# Mutational analysis of a minibinder against a YtkA-like domain

A tryptophan, lying beside a phenylalanine on one strand, marked the binding site on the target, a YtkA-like domain-containing protein from Hyphomicrobiales. All structures and effects on binding were computed, not measured.

Target sequence: MTYRLRLRACEATLAAILATASFSASADPKNYEFQLVDPAPKIGDVVLSVRLLDARSGKVVPDAVIFAWRVDMAPDGMASMTAPLEPQASNQPGVYQFRANLPMEGAWRLSLAAKVQGEAETVVGSPILRALP

Starting 87-residue minibinder: MSEEEELTEEEVDSILRILLDLYEEMSDEEVKQVIATLSISYMEKLMKSEKFEKLLASDDPEERERLRKIRKMVVEQYEEAKKRQQQ

Structure prediction before any mutation:
């Protein structure tokens, strides 16, 4: 029971954060940007990769801890269309990867929340990808 | 002085502090998945860190147990990631 509540709380926390911050994803704190490595992956089994950039310096942020993640089709008006994400370690510090199975072509919003050293507030971002057939 | 070495230990400390804080609200499995977001090189840094070894001697038994679990999870996730690289 407790772990199911924690999973639901994690998804609910991410959804609430992303709903309020997705429009202003890069404004605060914050001069950080989640940048998709491949903004147009094919549908099916894919690895979604993002760089976390400090927009002030243009450098990657290699020591972020991403603690919440979600992908949905809100950009195409189907916010309840989601896909499970499984994090996986990358070879490149500052690049963060998630395995997914994207069942539909179209616009998907990848929403992320991270703790970054030196930042009191959670860093959030919601880059948009376009899944291709 | 080596700024590289100081920055490396600061990175380890930052990651471990974050993971300990998350453990207050997350299950073992959830924390293990958060650890999977780290790069392979950072997992290696954690496994080899003198700072981490010192923190495992914490006077706080609850913190010590969580750090032990985190270390085990880092090793497990590192091994899974290395297997994935070899496919």

Binder helices 1 and 2 covered target V65, F67 and W69, while helices 2, 3 and 5 met the target loop from P87 to P93. Each trial mutated the best design so far, called the template.

## Trial 1: E30→K + Q33→L

In binder helix 2, E30 lay against target R6, and Q33 against W69 and P87. With E30→K + Q33→L, the modelled interaction became much weaker. The binder adopted a different pose, in which neither new residue held a steady contact. Lysine may have been repelled by R6, although the two mutations were not separated.

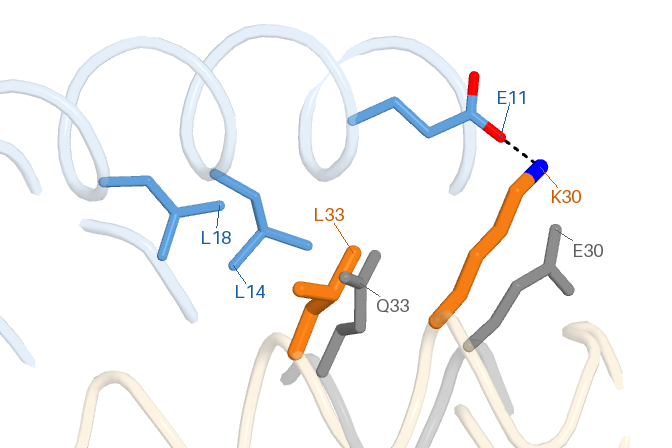
E30→K + Q33→L superimposed near target E11, L14 and L18, with old side chains gray, new ones orange and target residues blue. In every panel, a dashed line is a polar contact in that particular model; the text follows the consensus of the predictions, so the two can differ.

## Trial 2: E10→D + S14→I

On helix 1, E10 grazed target Q117 and S14 rested against it. E10→D + S14→I was expected to reduce affinity sharply. No reliable pose emerged, perhaps because branched isoleucine fitted poorly in the polar spot that serine had occupied.

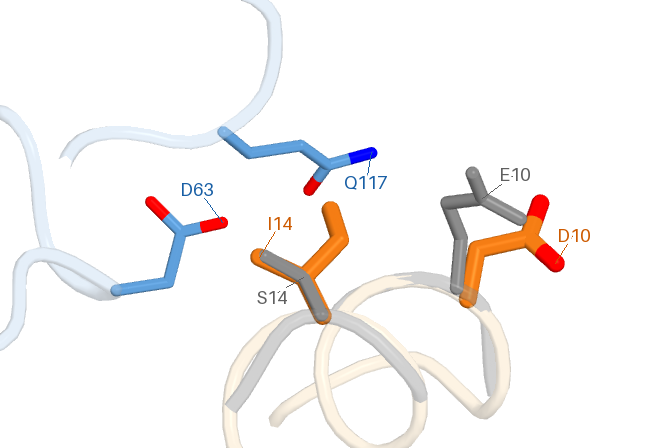
E10→D + S14→I overlaid beside target D63 and Q117.

## Trial 3: E30→R + R84→Y

E30→R + R84→Y replaced the glutamate touching target R6 and a helix 5 arginine that lay on Q88, near the like-charged R99. Predicted affinity fell steeply. The binder docked differently, with R30 hydrogen-bonded to target Q117 and Y84 against F67, A68, A113 and V124. Charge reversal near R6, a new aromatic surface, or both may have favored the move.

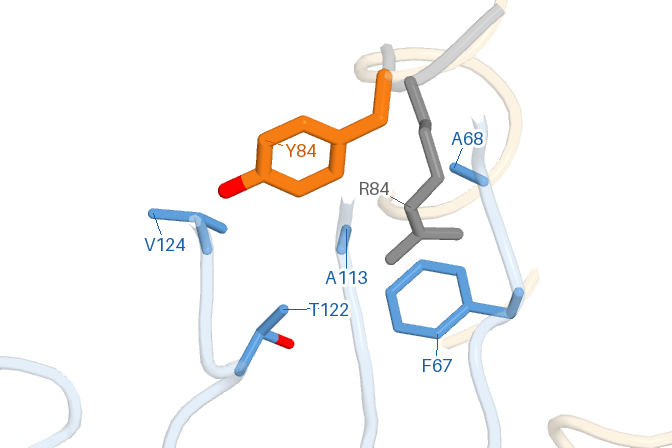
R84→Y superimposed among target F67, A68, A113 and V124.

## Trial 4: S39→F + R84→I

Binder loop residue S39 touched target P93, and R84 touched Q88. S39→F + R84→I greatly weakened the modelled interaction. The binder could not be placed with confidence, so no particular contact explained the loss.

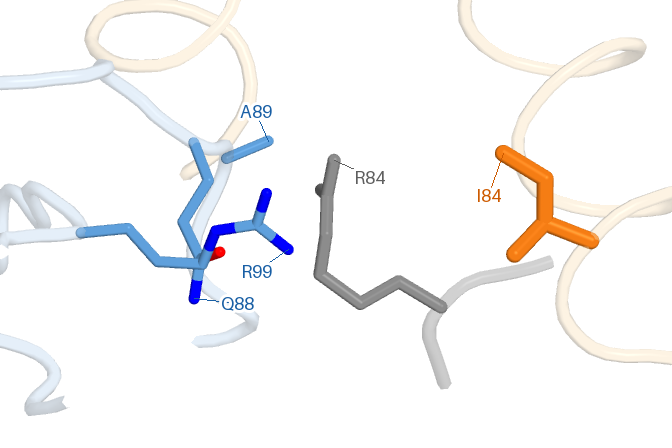
R84→I overlaid near target Q88, A89 and R99.

## Trial 5: A81→Y + Q85→P

In helix 5, A81 brushed target A89 and Q85 hydrogen-bonded to N91. A81→Y + Q85→P left predicted affinity about the same, and the template was retained. Y81 settled against A89 and binder T37 gained a hydrogen bond to the target I66 backbone, but the N91 bond and packing on target S90 and P93 were lost. Gains and losses plausibly cancelled.

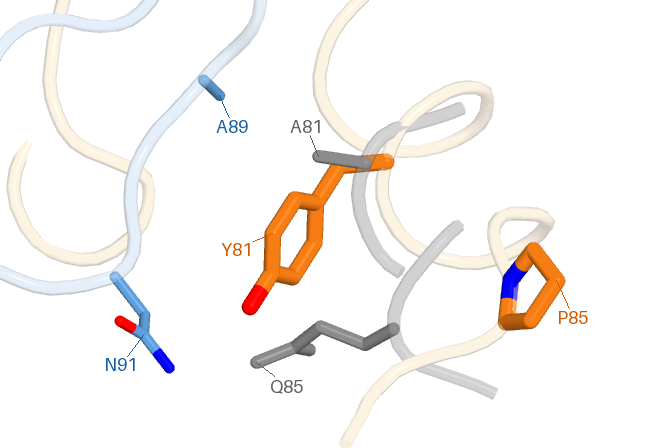
A81→Y + Q85→P beside target A89 and N91.

## Trial 6: S14→L + A81→L

S14→L + A81→L enlarged two small residues, which adjoined target Q117 and A89, respectively. A large drop in affinity was predicted, and no dependable pose was found. Together with trial 2, this suggested that position 14 accommodated hydrophobic bulk poorly, though neither trial tested it alone.

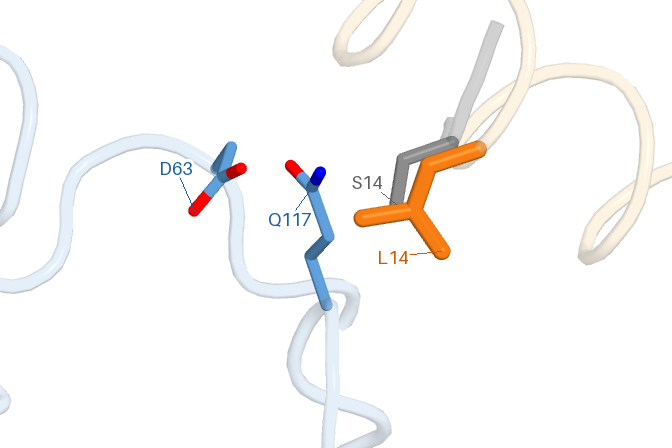
S14→L overlaid near target D63 and Q117.

## Trial 7: S14→D + E30→L

S14→D + E30→L altered the binder's contacts with target Q117 and R6. The modelled interaction became weaker. D14 still touched Q117, L30 lay on W69 instead of R6, and binder Y42 parted from target P93. Losing an acidic partner for R6 was a possible cause, consistent with the other mutations of E30.

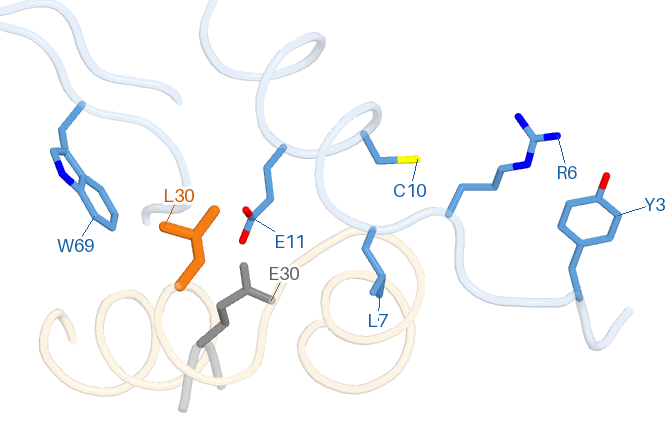
E30→L among target R6, L7, C10 and W69.

## Trial 8: M1→N + E11→Q

Binder M1 had no lasting contact, whereas E11 in helix 1 sat close to another acid, target D63. M1→N + E11→Q was expected to enhance affinity, and this design became the template. Q11 hydrogen-bonded to D63, while N1 remained free. The amide probably turned repulsion into attraction with little change in size, although a contribution from N1 was not excluded.

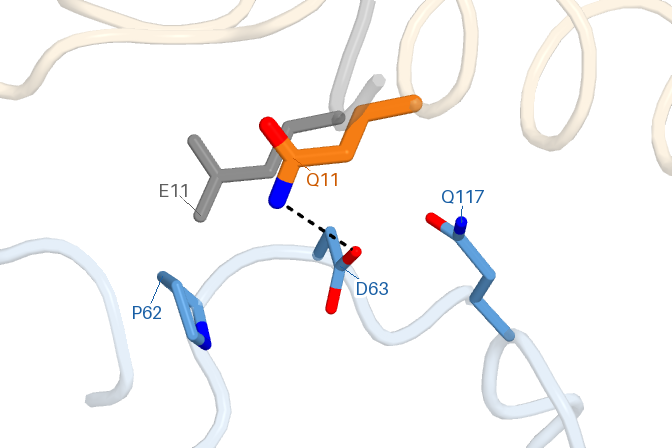
E11→Q beside target P62, D63 and Q117.

## Trial 9: L22→M + E62→Y

L22 in helix 1 leaned on target F67, and E62 in helix 5 had no stable partner on the target. L22→M + E62→Y made the modelled interaction far weaker. M22 reached both V65 and F67, but binder I15 lost its hold on V65. Flexible methionine may have disturbed the packing, yet this modest rearrangement hardly explained so large a loss.

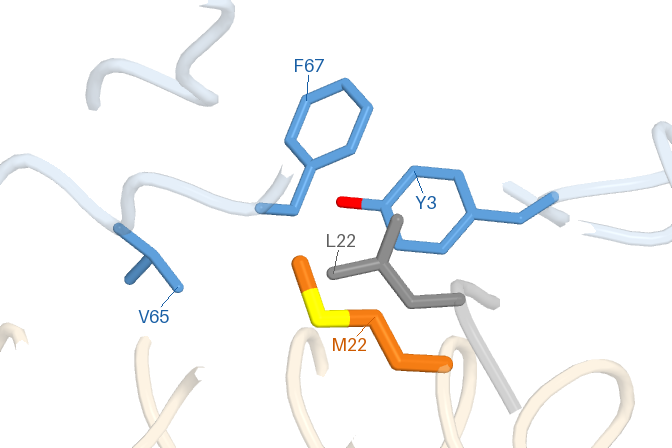
L22→M near target Y3, V65 and F67.

## Trial 10: A36→Y + E62→K

A36 in helix 2 nestled against target P87 and shared a backbone hydrogen bond with A89, while E62 made no regular contact. Predicted affinity dropped markedly with A36→Y + E62→K. The pose shifted, neither new residue engaged the target, and binder T37, M43 and R84 lost contacts along P87 to A89. Tyrosine was probably too large for a spot where the backbones met.

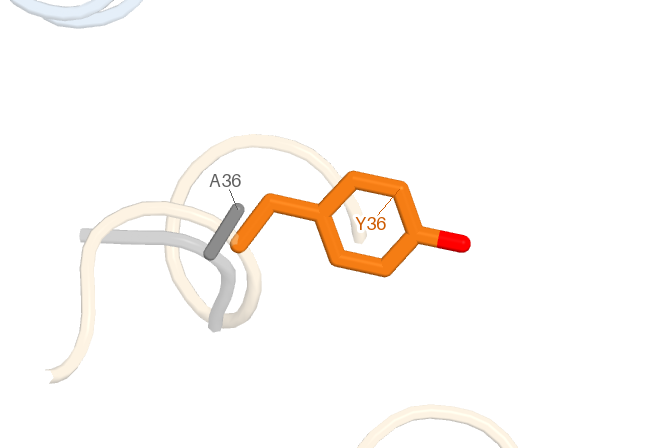
A36→Y with the old and new binders superimposed.

## Trial 11: A81→L + Q85→S

A81→L + Q85→S changed the helix 5 residues that skimmed target A89 and bonded to N91. The pair was expected to reduce affinity substantially. L81 still only skimmed A89, S85 made no steady contact, and binder M43 and R84 came off A89 and Q88. Trial 5 had tolerated a larger residue at 81 and loss of the N91 bond, so the disturbed neighboring contacts seemed the likelier cause.

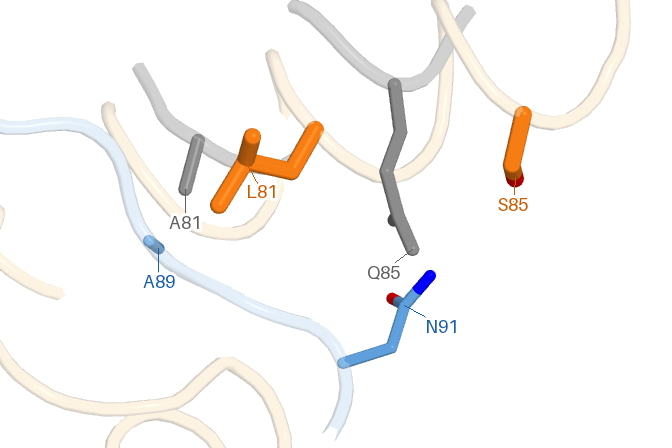
A81→L + Q85→S near target A89 and N91.

## Trial 12: Y23→F + L38→I

Y23 in helix 1 had no persistent target contact, and loop residue L38 lightly touched target A64, V65, A89 and S90. After Y23→F + L38→I, the modelled interaction was much weaker. I38 grazed only V65 and A89, and the binder shifted, losing its Q11 bond to D63 and its I15 and S39 contacts. Either mutation, though conservative, may have altered the internal packing that positioned the helices.

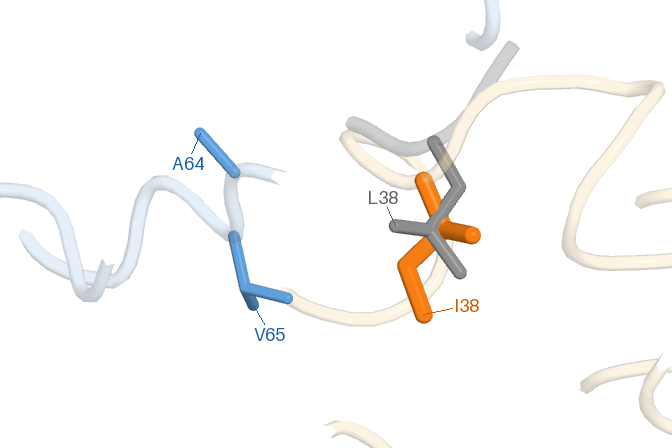
L38→I beside target A64 and V65.

## Trial 13: E5→F + E80→K

E5, in the binder's N-terminal loop, just reached target P62, and E80 in helix 5 had no steady partner. E5→F + E80→K strengthened the modelled interaction, and both mutations entered the template. F5 lay across target V60, P62 and P93, and K80 formed a salt bridge with E86. Covering a nonpolar patch and pairing opposite charges could each have helped, but their shares were unresolved.

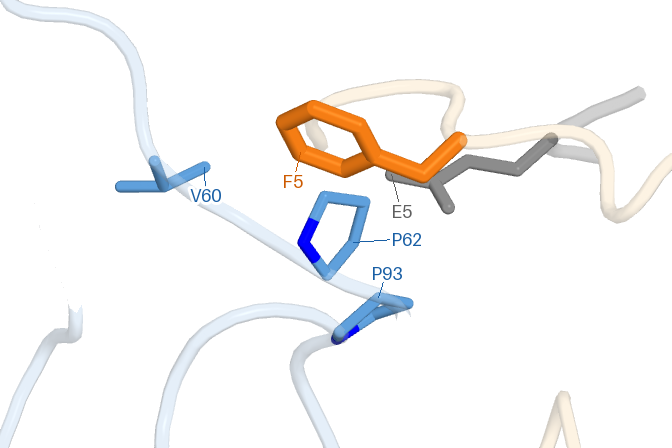
E5→F with target V60, P62 and P93.

## Trial 14: Q33→R + T37→Y

In helix 2, Q33 contacted target W69 and P87, and T37 sat among I66, W69, P87 and F98. Q33→R + T37→Y was expected to reduce affinity severely. The pose was left uncertain. A tyrosine ring probably could not fit the space around threonine, and arginine may have added to the disruption.

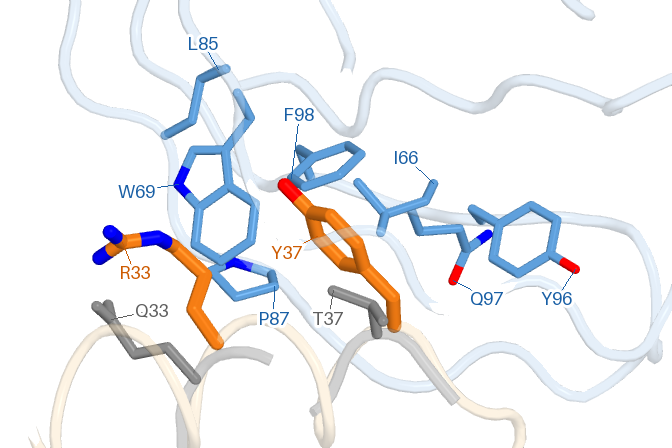
Q33→R + T37→Y overlaid among target I66, W69, P87 and F98.

## Trial 15: E25→M + I40→Q

E25 in helix 1 touched target A9, while I40 in helix 3 lay on A89 and S90 and formed a backbone hydrogen bond with S90. E25→M + I40→Q lowered predicted affinity. M25 lost the A9 contact, and Q40 kept only the backbone bond. Reduced side-chain packing at either position was the likely cost.

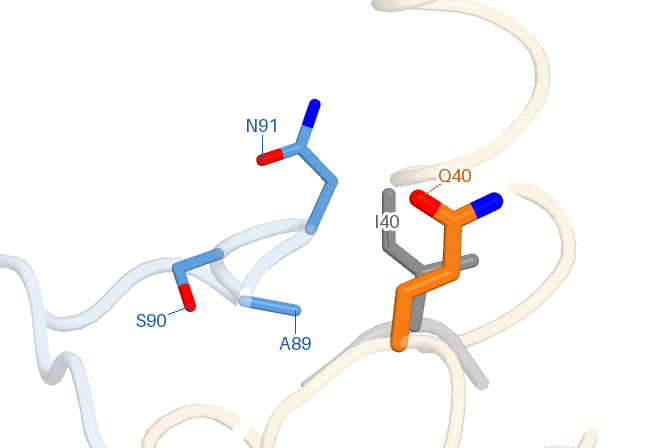
I40→Q beside target A89, S90 and N91.

## Trial 16: E3→K + A81→S

E3→K + A81→S changed a loop residue with no fixed target contact and the alanine bordering target A89. The modelled interaction weakened greatly. K3 stayed unengaged and S81 still brushed A89, so the contacts offered no explanation.

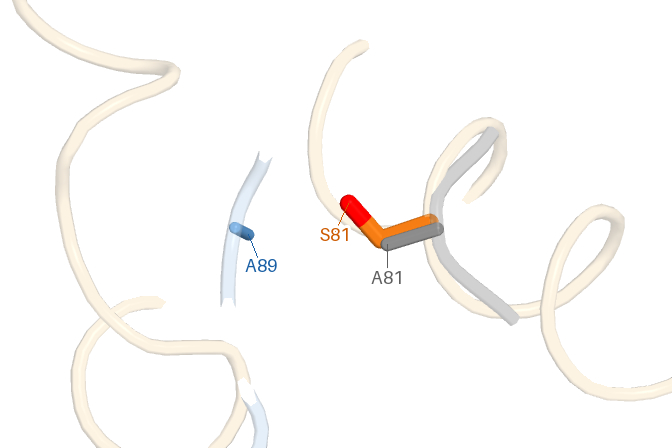
A81→S next to target A89.

## Trial 17: E10→V + A36→T

Binder E10 made slight contact with target Q117, and A36 met P87 and the A89 backbone. For E10→V + A36→T, a steep loss of affinity was predicted. T36 kept alanine's contacts, but V10 left Q117 and the pose shifted, separating binder F5, I15 and V34 from target V60, V65 and W69, respectively. Both new residues were β-branched, which may have strained their helices.

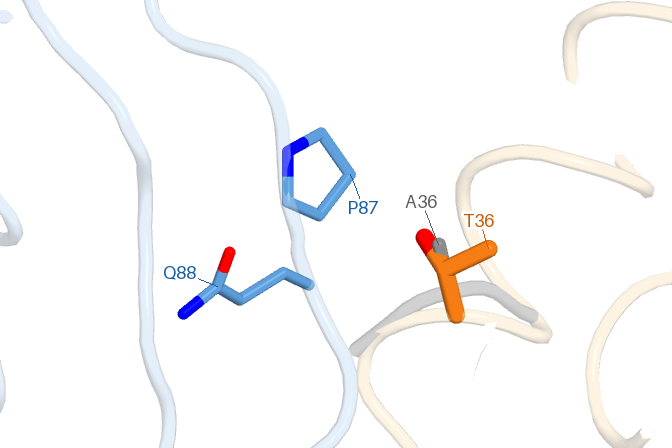
A36→T near target P87 and Q88.

## Final design: M1→N + E5→F + E11→Q + E80→K

The best design came from trial 13 and included the mutations of trial 8. Its interface was predicted with confidence, and its modelled interaction was far stronger than that of the starting design.

Final sequence: NSEEFELTEEQVDSILRILLDLYEEMSDEEVKQVIATLSISYMEKLMKSEKFEKLLASDDPEERERLRKIRKMVVEQYEKAKKRQQQ

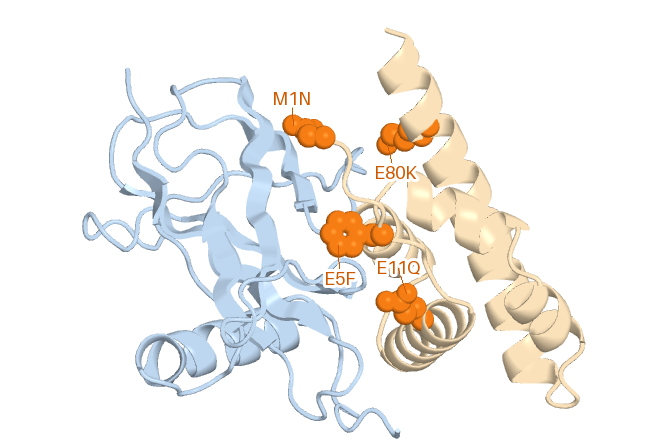
The final complex, with the target pale blue, the binder pale orange and the side chains from M1→N + E5→F + E11→Q + E80→K as orange spheres.

## What the predictions favored

The favored interface had a largely nonpolar center, with binder I15, I18, L22, M26 and V34 covering target V65, F67 and W69, and Q33 and a compact T37 adjoining W69 and P87. Binder A36 and I40 held the target loop through backbone hydrogen bonds, apparently suited by a very small side chain at 36 and a hydrophobic one at 40. Y42, M43 and R84 added further contacts with that loop.

The predicted gains came with new contacts around this center: an aromatic residue at binder position 5 against target V60, P62 and P93, a neutral amide at 11 facing D63, and a positive charge at 80 opposite E86.

The predictions disfavored designs with hydrophobic bulk at binder position 14, larger residues at 36 or 37, or replacements for E30, Q33 or R84. Even conservative changes at L22, Y23 and L38 accompanied large predicted losses. Because every mutation was tested in a pair, these preferences for single positions remained inferences.